User: The target is a BFN domain-containing protein from Actinomycetota, possibly just one domain of it. Where does my 73-residue minibinder sit on it?

Target: MIEMKIINVQEVLPTNVPVVILQEESGNRLLPIFIGRPEATAIGLSLANQDPPRPMTHDLLATIVELLGFKVERIEITELREKTFFADIYFRGPNGVEVVSSRPSDALAIAVRTGATIYADEGVMDQASYLAEEEDTLSETQIDDFRDFLDSVNPDDFA

Starting binder: SKEEKLEKLEEILEEFKSPEKAEKALYKIVSLMAEEKGPSYYAIFLYKMKKNIPKTIETFIKITEEKIEKVKQ

Predicted starting complex, target first:
């Protein structure tokens, strides 16, 4: 398991589909996960330290977990199957640990509210991660991809 | 042909040099690059380029100019 942090939530144009981007705490790999808009809003508000006028669903979930005497210990992004990511939420309770299967979107929205540590399985990272270089702009690989695009360009590519 | 490729490359360069068209052209090209590589590649590309759109355009202009010069040889 590799420790991760949420570094961004953005929409992918032209489809406007939300994506959460995770980064290794101790490395350079990025993991993009496509999520639903309600969950993207929940994550985005928490990352911006913005409190909604009323508790949202994930705020309520965190409150109920704590009220019942449980602590959200960690989440794990465990598997990528047929383009679907799977996650587990680990709850520390009075009688030990309970594990609940979850969508990564919900698990991440809970993690940002509770401070739970985020992990990703090495197999998931091997399948779906991308290198993030230290620069604040495009990587050498992305620049080379543009060079390759220009080598293959033909008249109809922009039609 | 060499002439057709050169004409297309110059068209691309012209769009990037247009302040009104440059950002739109950037999104269009990155979208086309992503058609073979998938939506996750596109998401990461967008994340990185959005940190500095003007610099990304500047870089693409330079690379396109270099490619045009190489084709003319």

Reply: The site combines strands and loops, including target V12, L13, I21, L30 and Y130, with a mostly helical stretch bearing F146, F149, L150 and F158. Binder helix 3 lies against the strands, while helices 1, 2 and 4 meet the helical stretch. All structures and effects here come from comparing computed models of the interface, with nothing measured. Each step mutates the template, meaning the best design so far.

User: What does I12→T + Y27→M + K67→M do?

Reply: Predicted affinity falls. Binder I12 and Y27 rest against target F158 and L13 respectively, and their replacements only graze them. Binder M67 still reaches target L150 but cannot keep lysine's salt bridge to D151. Any of these losses could contribute.

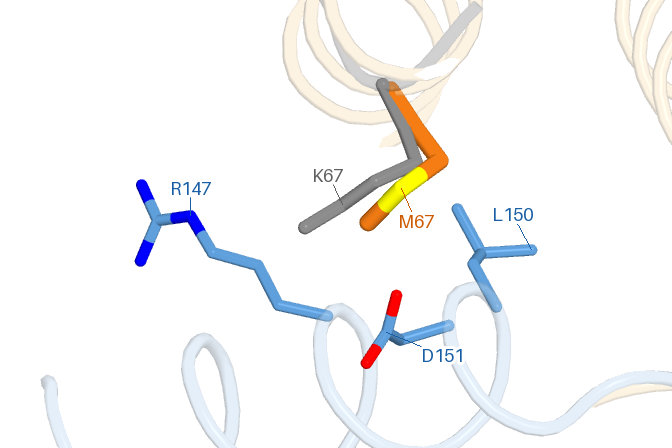
K67→M near target L150 and D151, with the old side chain gray, the new one orange and target residues blue. These views use one predicted model apiece and draw its polar contacts as dashes; only those that persist from model to model count as bonds in the text.

User: And Y41→F + K48→D?

Reply: The prediction is about level, so the template stays. Binder position 41 loses its hydrogen bonds to target Y130 and D145. Binder D48 trades a hydrogen bond with the backbone of target T137 for one with Q142, and binder K51 gains one to the backbone of target E133. Gains and losses may cancel.

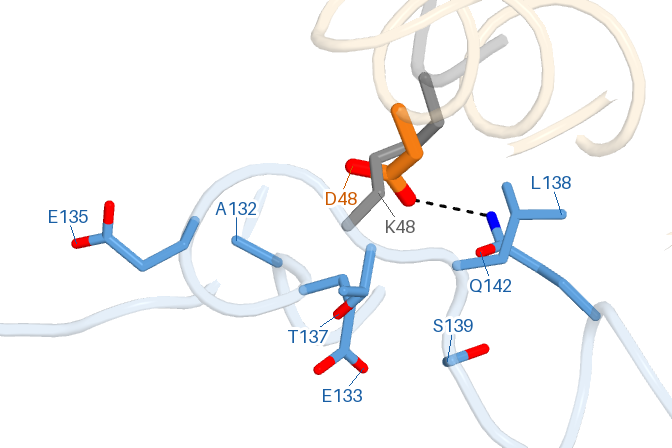
K48→D with target T137 and Q142.

User: What about Y42→M + N52→Q + I63→V?

Reply: This comes out behind in the prediction. Binder Y42 touches target V12 and L13 and hydrogen-bonds to the latter's backbone, whereas methionine holds no lasting contact. That loss plausibly outweighs binder Q52 brushing target D136 and binder V63 adding target R147.

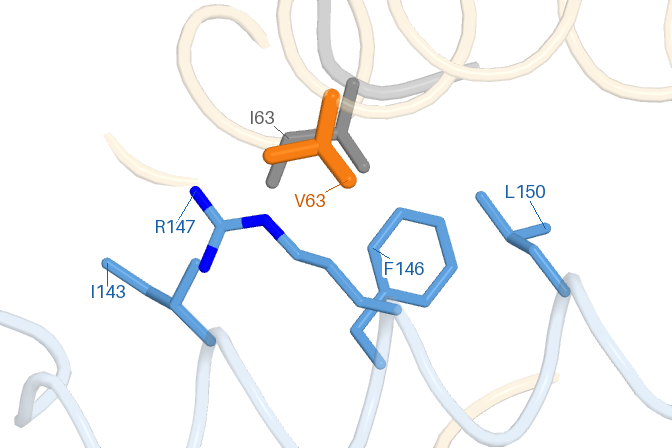
I63→V beside target F146 and R147.

User: How does K28→Q + P39→L fare?

Reply: It lowers predicted affinity. Binder K28 lies along target F158 and hydrogen-bonds to its backbone, and glutamine does neither. Binder position 39 meets target F34 either way, so the missing lysine is the likelier cause, though it is not tested alone.

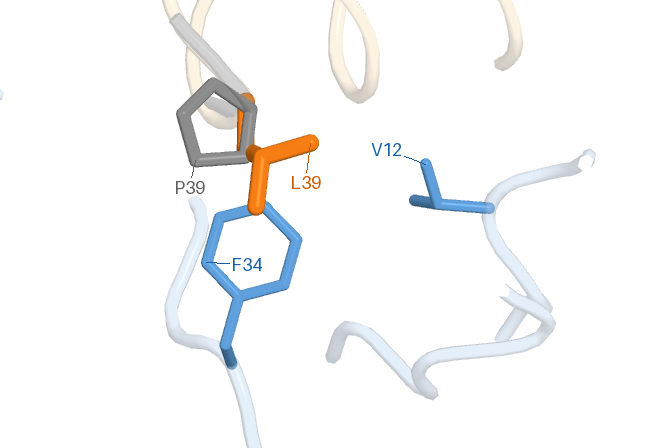
P39→L with target V12 and F34.

User: What happens with S40→T + Y42→Q + I63→V?

Reply: Predicted affinity hardly moves, and the template stays. Binder T40 still meets target Y130, and binder V63 again touches target F146 and R147. Unlike methionine, binder Q42 preserves the contact with target V12 and the hydrogen bond to the L13 backbone, suggesting that these matter more than an aromatic ring.

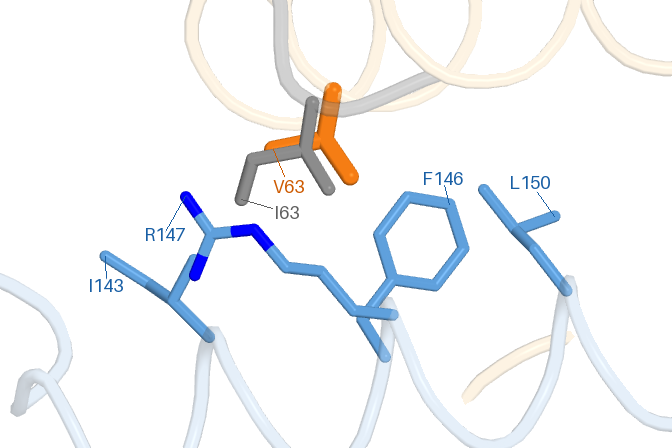
I63→V among target I143, F146, R147 and L150.

User: And L32→V + K51→R?

Reply: The prediction is essentially a tie, so neither is kept. Shortening binder L32 retains target F149 but gives up D157 and F158. Binder R51 leaves target D136 for E135, making a salt bridge and a backbone hydrogen bond, which may offset the lost packing.

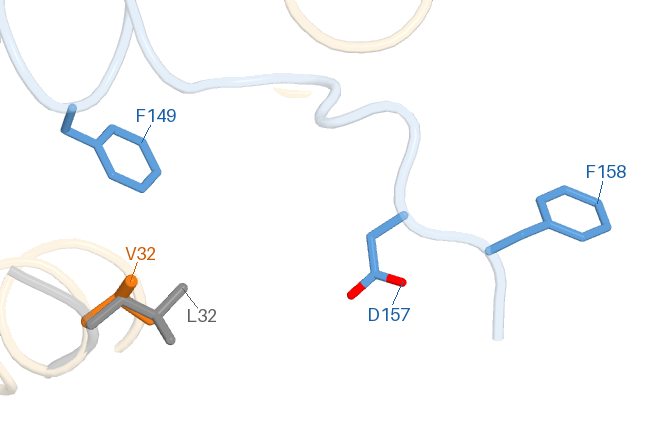
L32→V near target F149, D157 and F158.

User: What does K8→L + K48→D give?

Reply: Predicted affinity rises, and this becomes the template. Binder L8 keeps target V153, P155 and F158 and adds N154, a largely nonpolar patch that should suit leucine. Binder D48 again hydrogen-bonds to target Q142, and binder E15 now reaches target F158. Since K48→D was earlier part of a tie, leucine may be the main contributor, but no step isolates it.

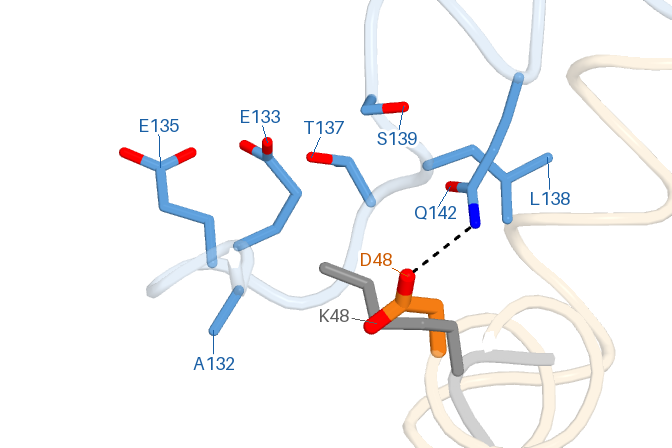
K48→D amid target E133, T137 and Q142.

User: How about S40→D + F60→L + T64→V?

Reply: It comes out far behind in the prediction. Binder D40 loses target Y130, as does the backbone hydrogen bond from binder Y41. The smaller binder L60 keeps target F146 but loses L138. Closer contact from binder V64 to target F146 and L150 apparently cannot compensate for disturbing both regions.

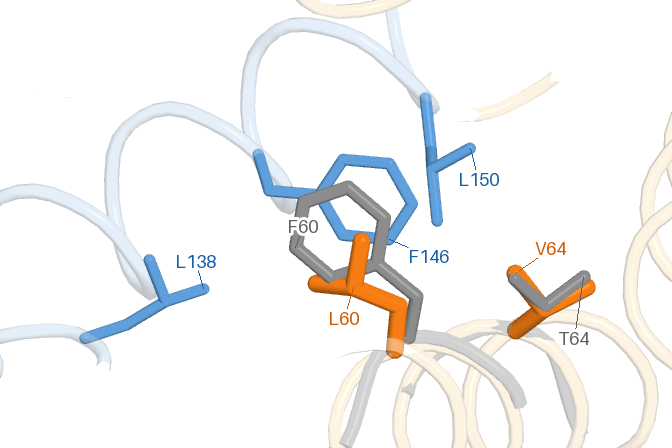
F60→L + T64→V near target L138, F146 and L150, with the old binder laid onto the new pose.

User: And K5→E + F45→H?

Reply: Predicted affinity falls sharply. Binder K5 donates hydrogen bonds to the backbone of target L150, D151 and V153, which a negatively charged glutamate side chain cannot do. At binder position 45, packing against target L138 and Q142 gives way to a backbone hydrogen bond with Q142. Either mutation could be costly.

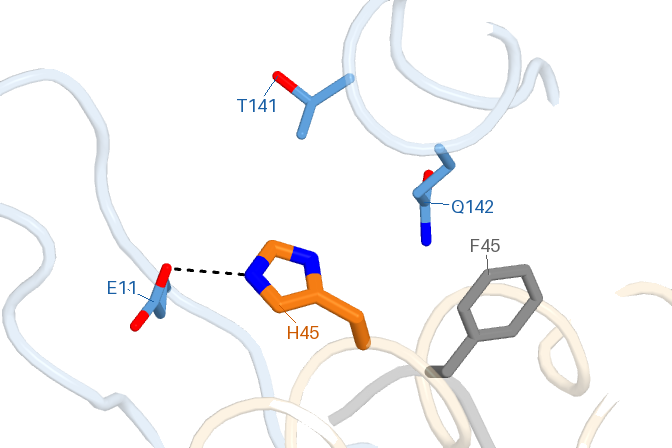
F45→H near target E11, T141 and Q142, with the old binder superimposed on the new pose.

User: What comes of L9→M + E15→K?

Reply: The pair comes out behind in the prediction. Binder M9 still touches target L150, but binder K15 only skims target F158, where glutamate made fuller contact. Binder K5 also loses its hydrogen bonds to target L150 and V153, so helix 1 may be seated less well.

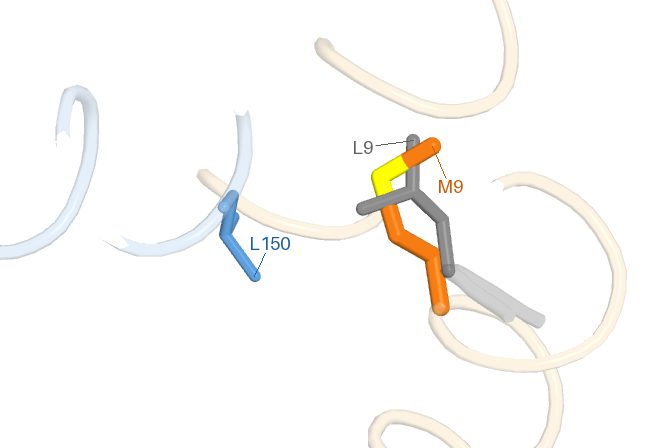
L9→M beside target L150.

User: What about Y41→S + T64→M?

Reply: There is little predicted change, and the template stays. Binder S41 loses target D145 but rests against Y130 and keeps its backbone hydrogen bond there, which needs no particular side chain. Binder M64 sits more fully against target F146 and L150 than threonine does, perhaps balancing the loss.

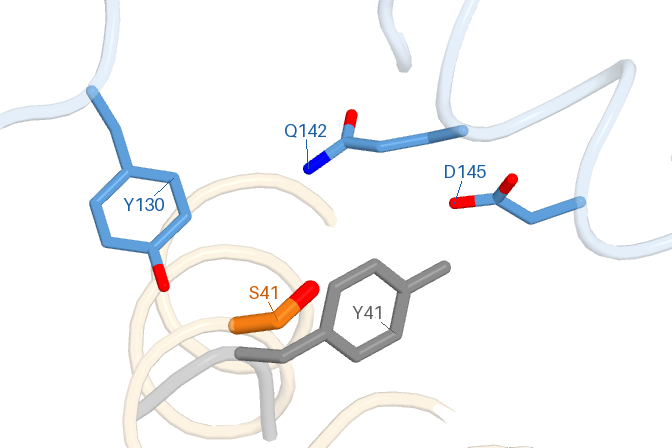
Y41→S with target Y130, Q142 and D145.

User: And M33→W + L46→Y?

Reply: Predicted affinity holds roughly steady, so neither carries forward. Binder W33 meets the same target residues as methionine: D145, F146 and F149. Binder Y46 extends beyond target V12 to Q10 and L13. Both larger rings seem to fit, but the added contact brings no evident benefit.

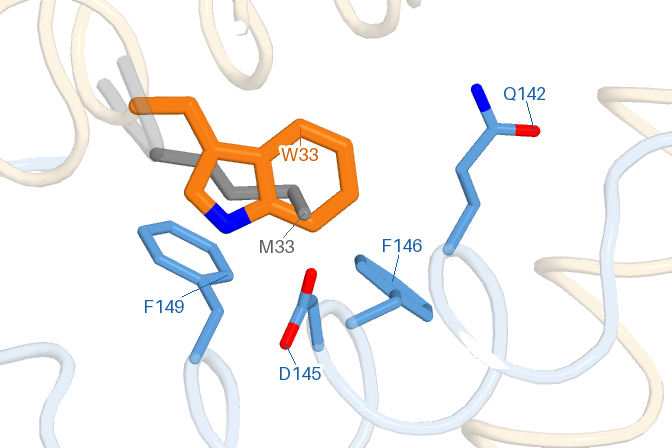
M33→W against target D145, F146 and F149.

User: How does D48→P + K50→R + I63→V do?

Reply: It lands far behind in the prediction, with the binder's placement too uncertain for contacts to explain why. Proline cannot make binder D48's hydrogen bond to target Q142 and tends to break helices, so damage to helix 3 is a reasonable guess. Binder K50 has no stable target contact to lose, and I63→V has already appeared in a tie.

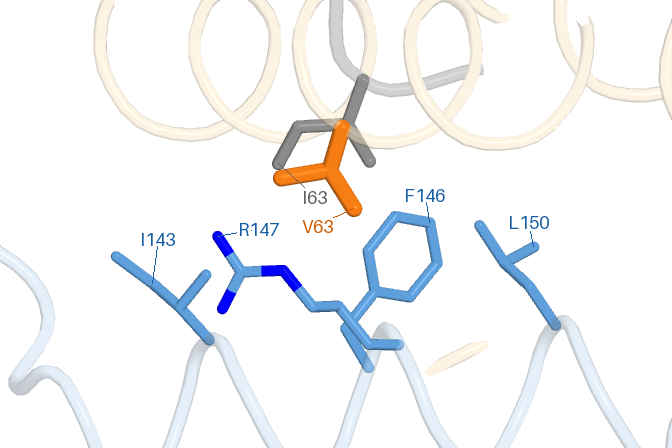
I63→V with target I143, F146 and R147.

User: What does S40→G + L46→Q do?

Reply: Predicted affinity rises greatly, making this the template. Binder Q46 keeps target V12 and adds L13, hydrogen-bonding to its backbone as leucine's side chain cannot. Binder G40 only brushes target P32, F34 and Y130, but its small size may let helix 3 settle differently: binder A43 gains target F34 while losing a hydrogen bond to Q10, and binder I44 gains target I21. The mutations' contributions cannot be separated.

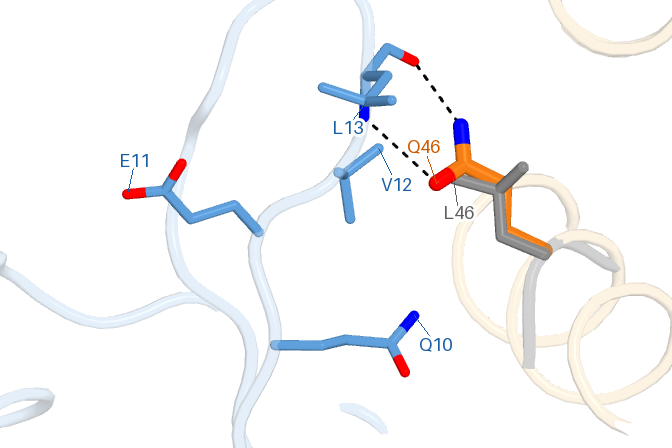
L46→Q alongside target Q10, V12 and L13.

User: And I12→Q + I29→K?

Reply: This one lowers predicted affinity. Both binder isoleucines touch target F158, and neither replacement does. Binder Q12 only grazes target F146 and L150, while binder K29 puts a charge beside target F146 and F149. This aromatic surface probably prefers nonpolar partners.

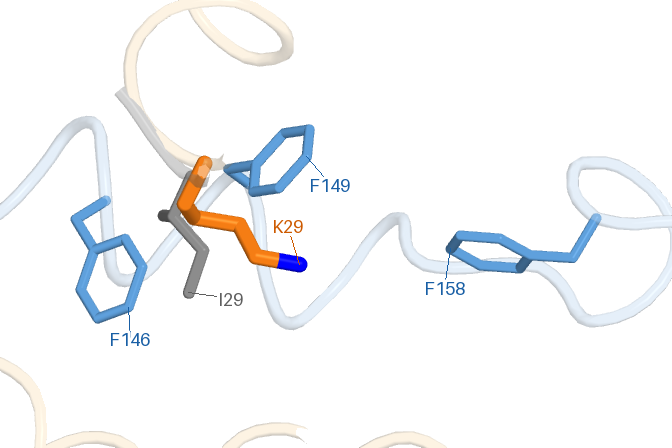
I29→K among target F146, F149 and F158.

User: What about I44→F + F60→Y?

Reply: The prediction puts it far behind. Binder F44 keeps target L30 and Y130 but exchanges I21 and P32 for L131, suggesting that the ring fits poorly. Binder Y60 retains target L138 and F146, though it brings a hydroxyl into nonpolar surroundings. Either or both may be responsible.

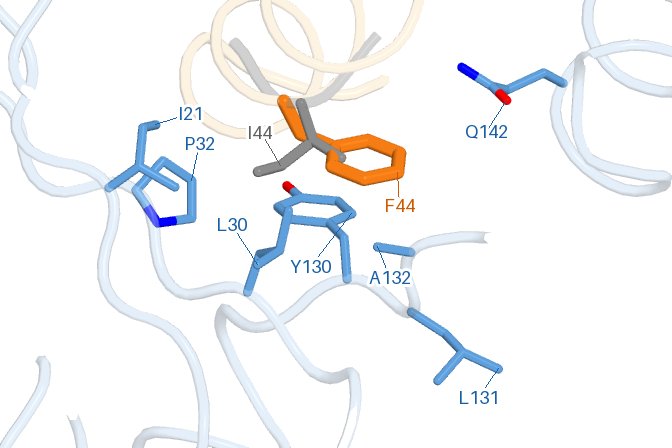
I44→F amid target I21, L30, P32, Y130 and L131.

User: How does Y41→F + Y42→Q + I63→V fare?

Reply: It comes out ahead in the prediction and becomes the template. Binder F41 loses the hydrogen bond to target D145 but keeps the packing, along with its backbone bond to target Y130. Binder Q42 preserves the bond to target L13, binder V63 adds target R147, and binder L32 gains target D157. Each mutation has appeared in a tie, so the combination or the newer template may matter; the contacts do not clearly explain the gain.

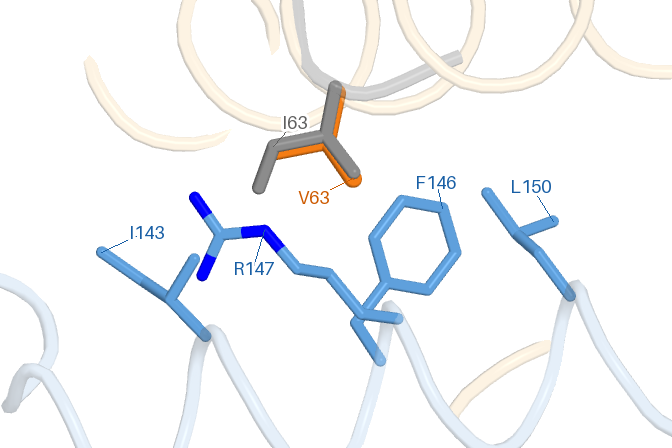
I63→V next to target F146, R147 and L150.

User: Which design is best overall?

Reply: That template, which comes out far ahead of the start in the prediction and has a confidently modelled interface. It carries K8→L + S40→G + Y41→F + Y42→Q + L46→Q + K48→D + I63→V.

Final binder: SKEEKLELLEEILEEFKSPEKAEKALYKIVSLMAEEKGPGFQAIFQYDMKKNIPKTIETFIKVTEEKIEKVKQ

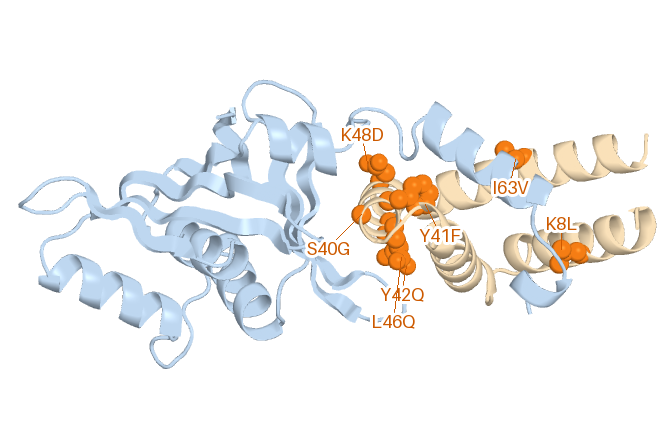
The whole final complex, with the target pale blue, the binder pale orange and side chains that differ from the start as orange spheres.

User: What does this target want from a binder?

Reply: The predictions favor nonpolar side chains at binder positions 8, 12, 29, 32 and 33, covering the surface around target F146, F149 and F158. At its edge, they favor binder K5 and K28, which donate hydrogen bonds to the target backbone. Binder F45 and F60 cover target L138, while binder D48 hydrogen-bonds to target Q142.

Along the strands, the favored design has glutamines at binder positions 42 and 46, both bonding to the backbone of target L13, with glycine at binder position 40 and isoleucine at 44. Binder Y47 also lies across this surface, though it is never varied. Binder positions 33, 41 and 63 appear more tolerant of substitution.

Because the mutations come in groups, the cautions are inferences. On the binder, the predictions argue against acidic residues at 5 or 40, polar ones at 12 and 29, a bulky ring at 44, replacing the phenylalanines at 45 or 60, losing the hydrogen bonds from 28 or 42, and proline in the middle of helix 3.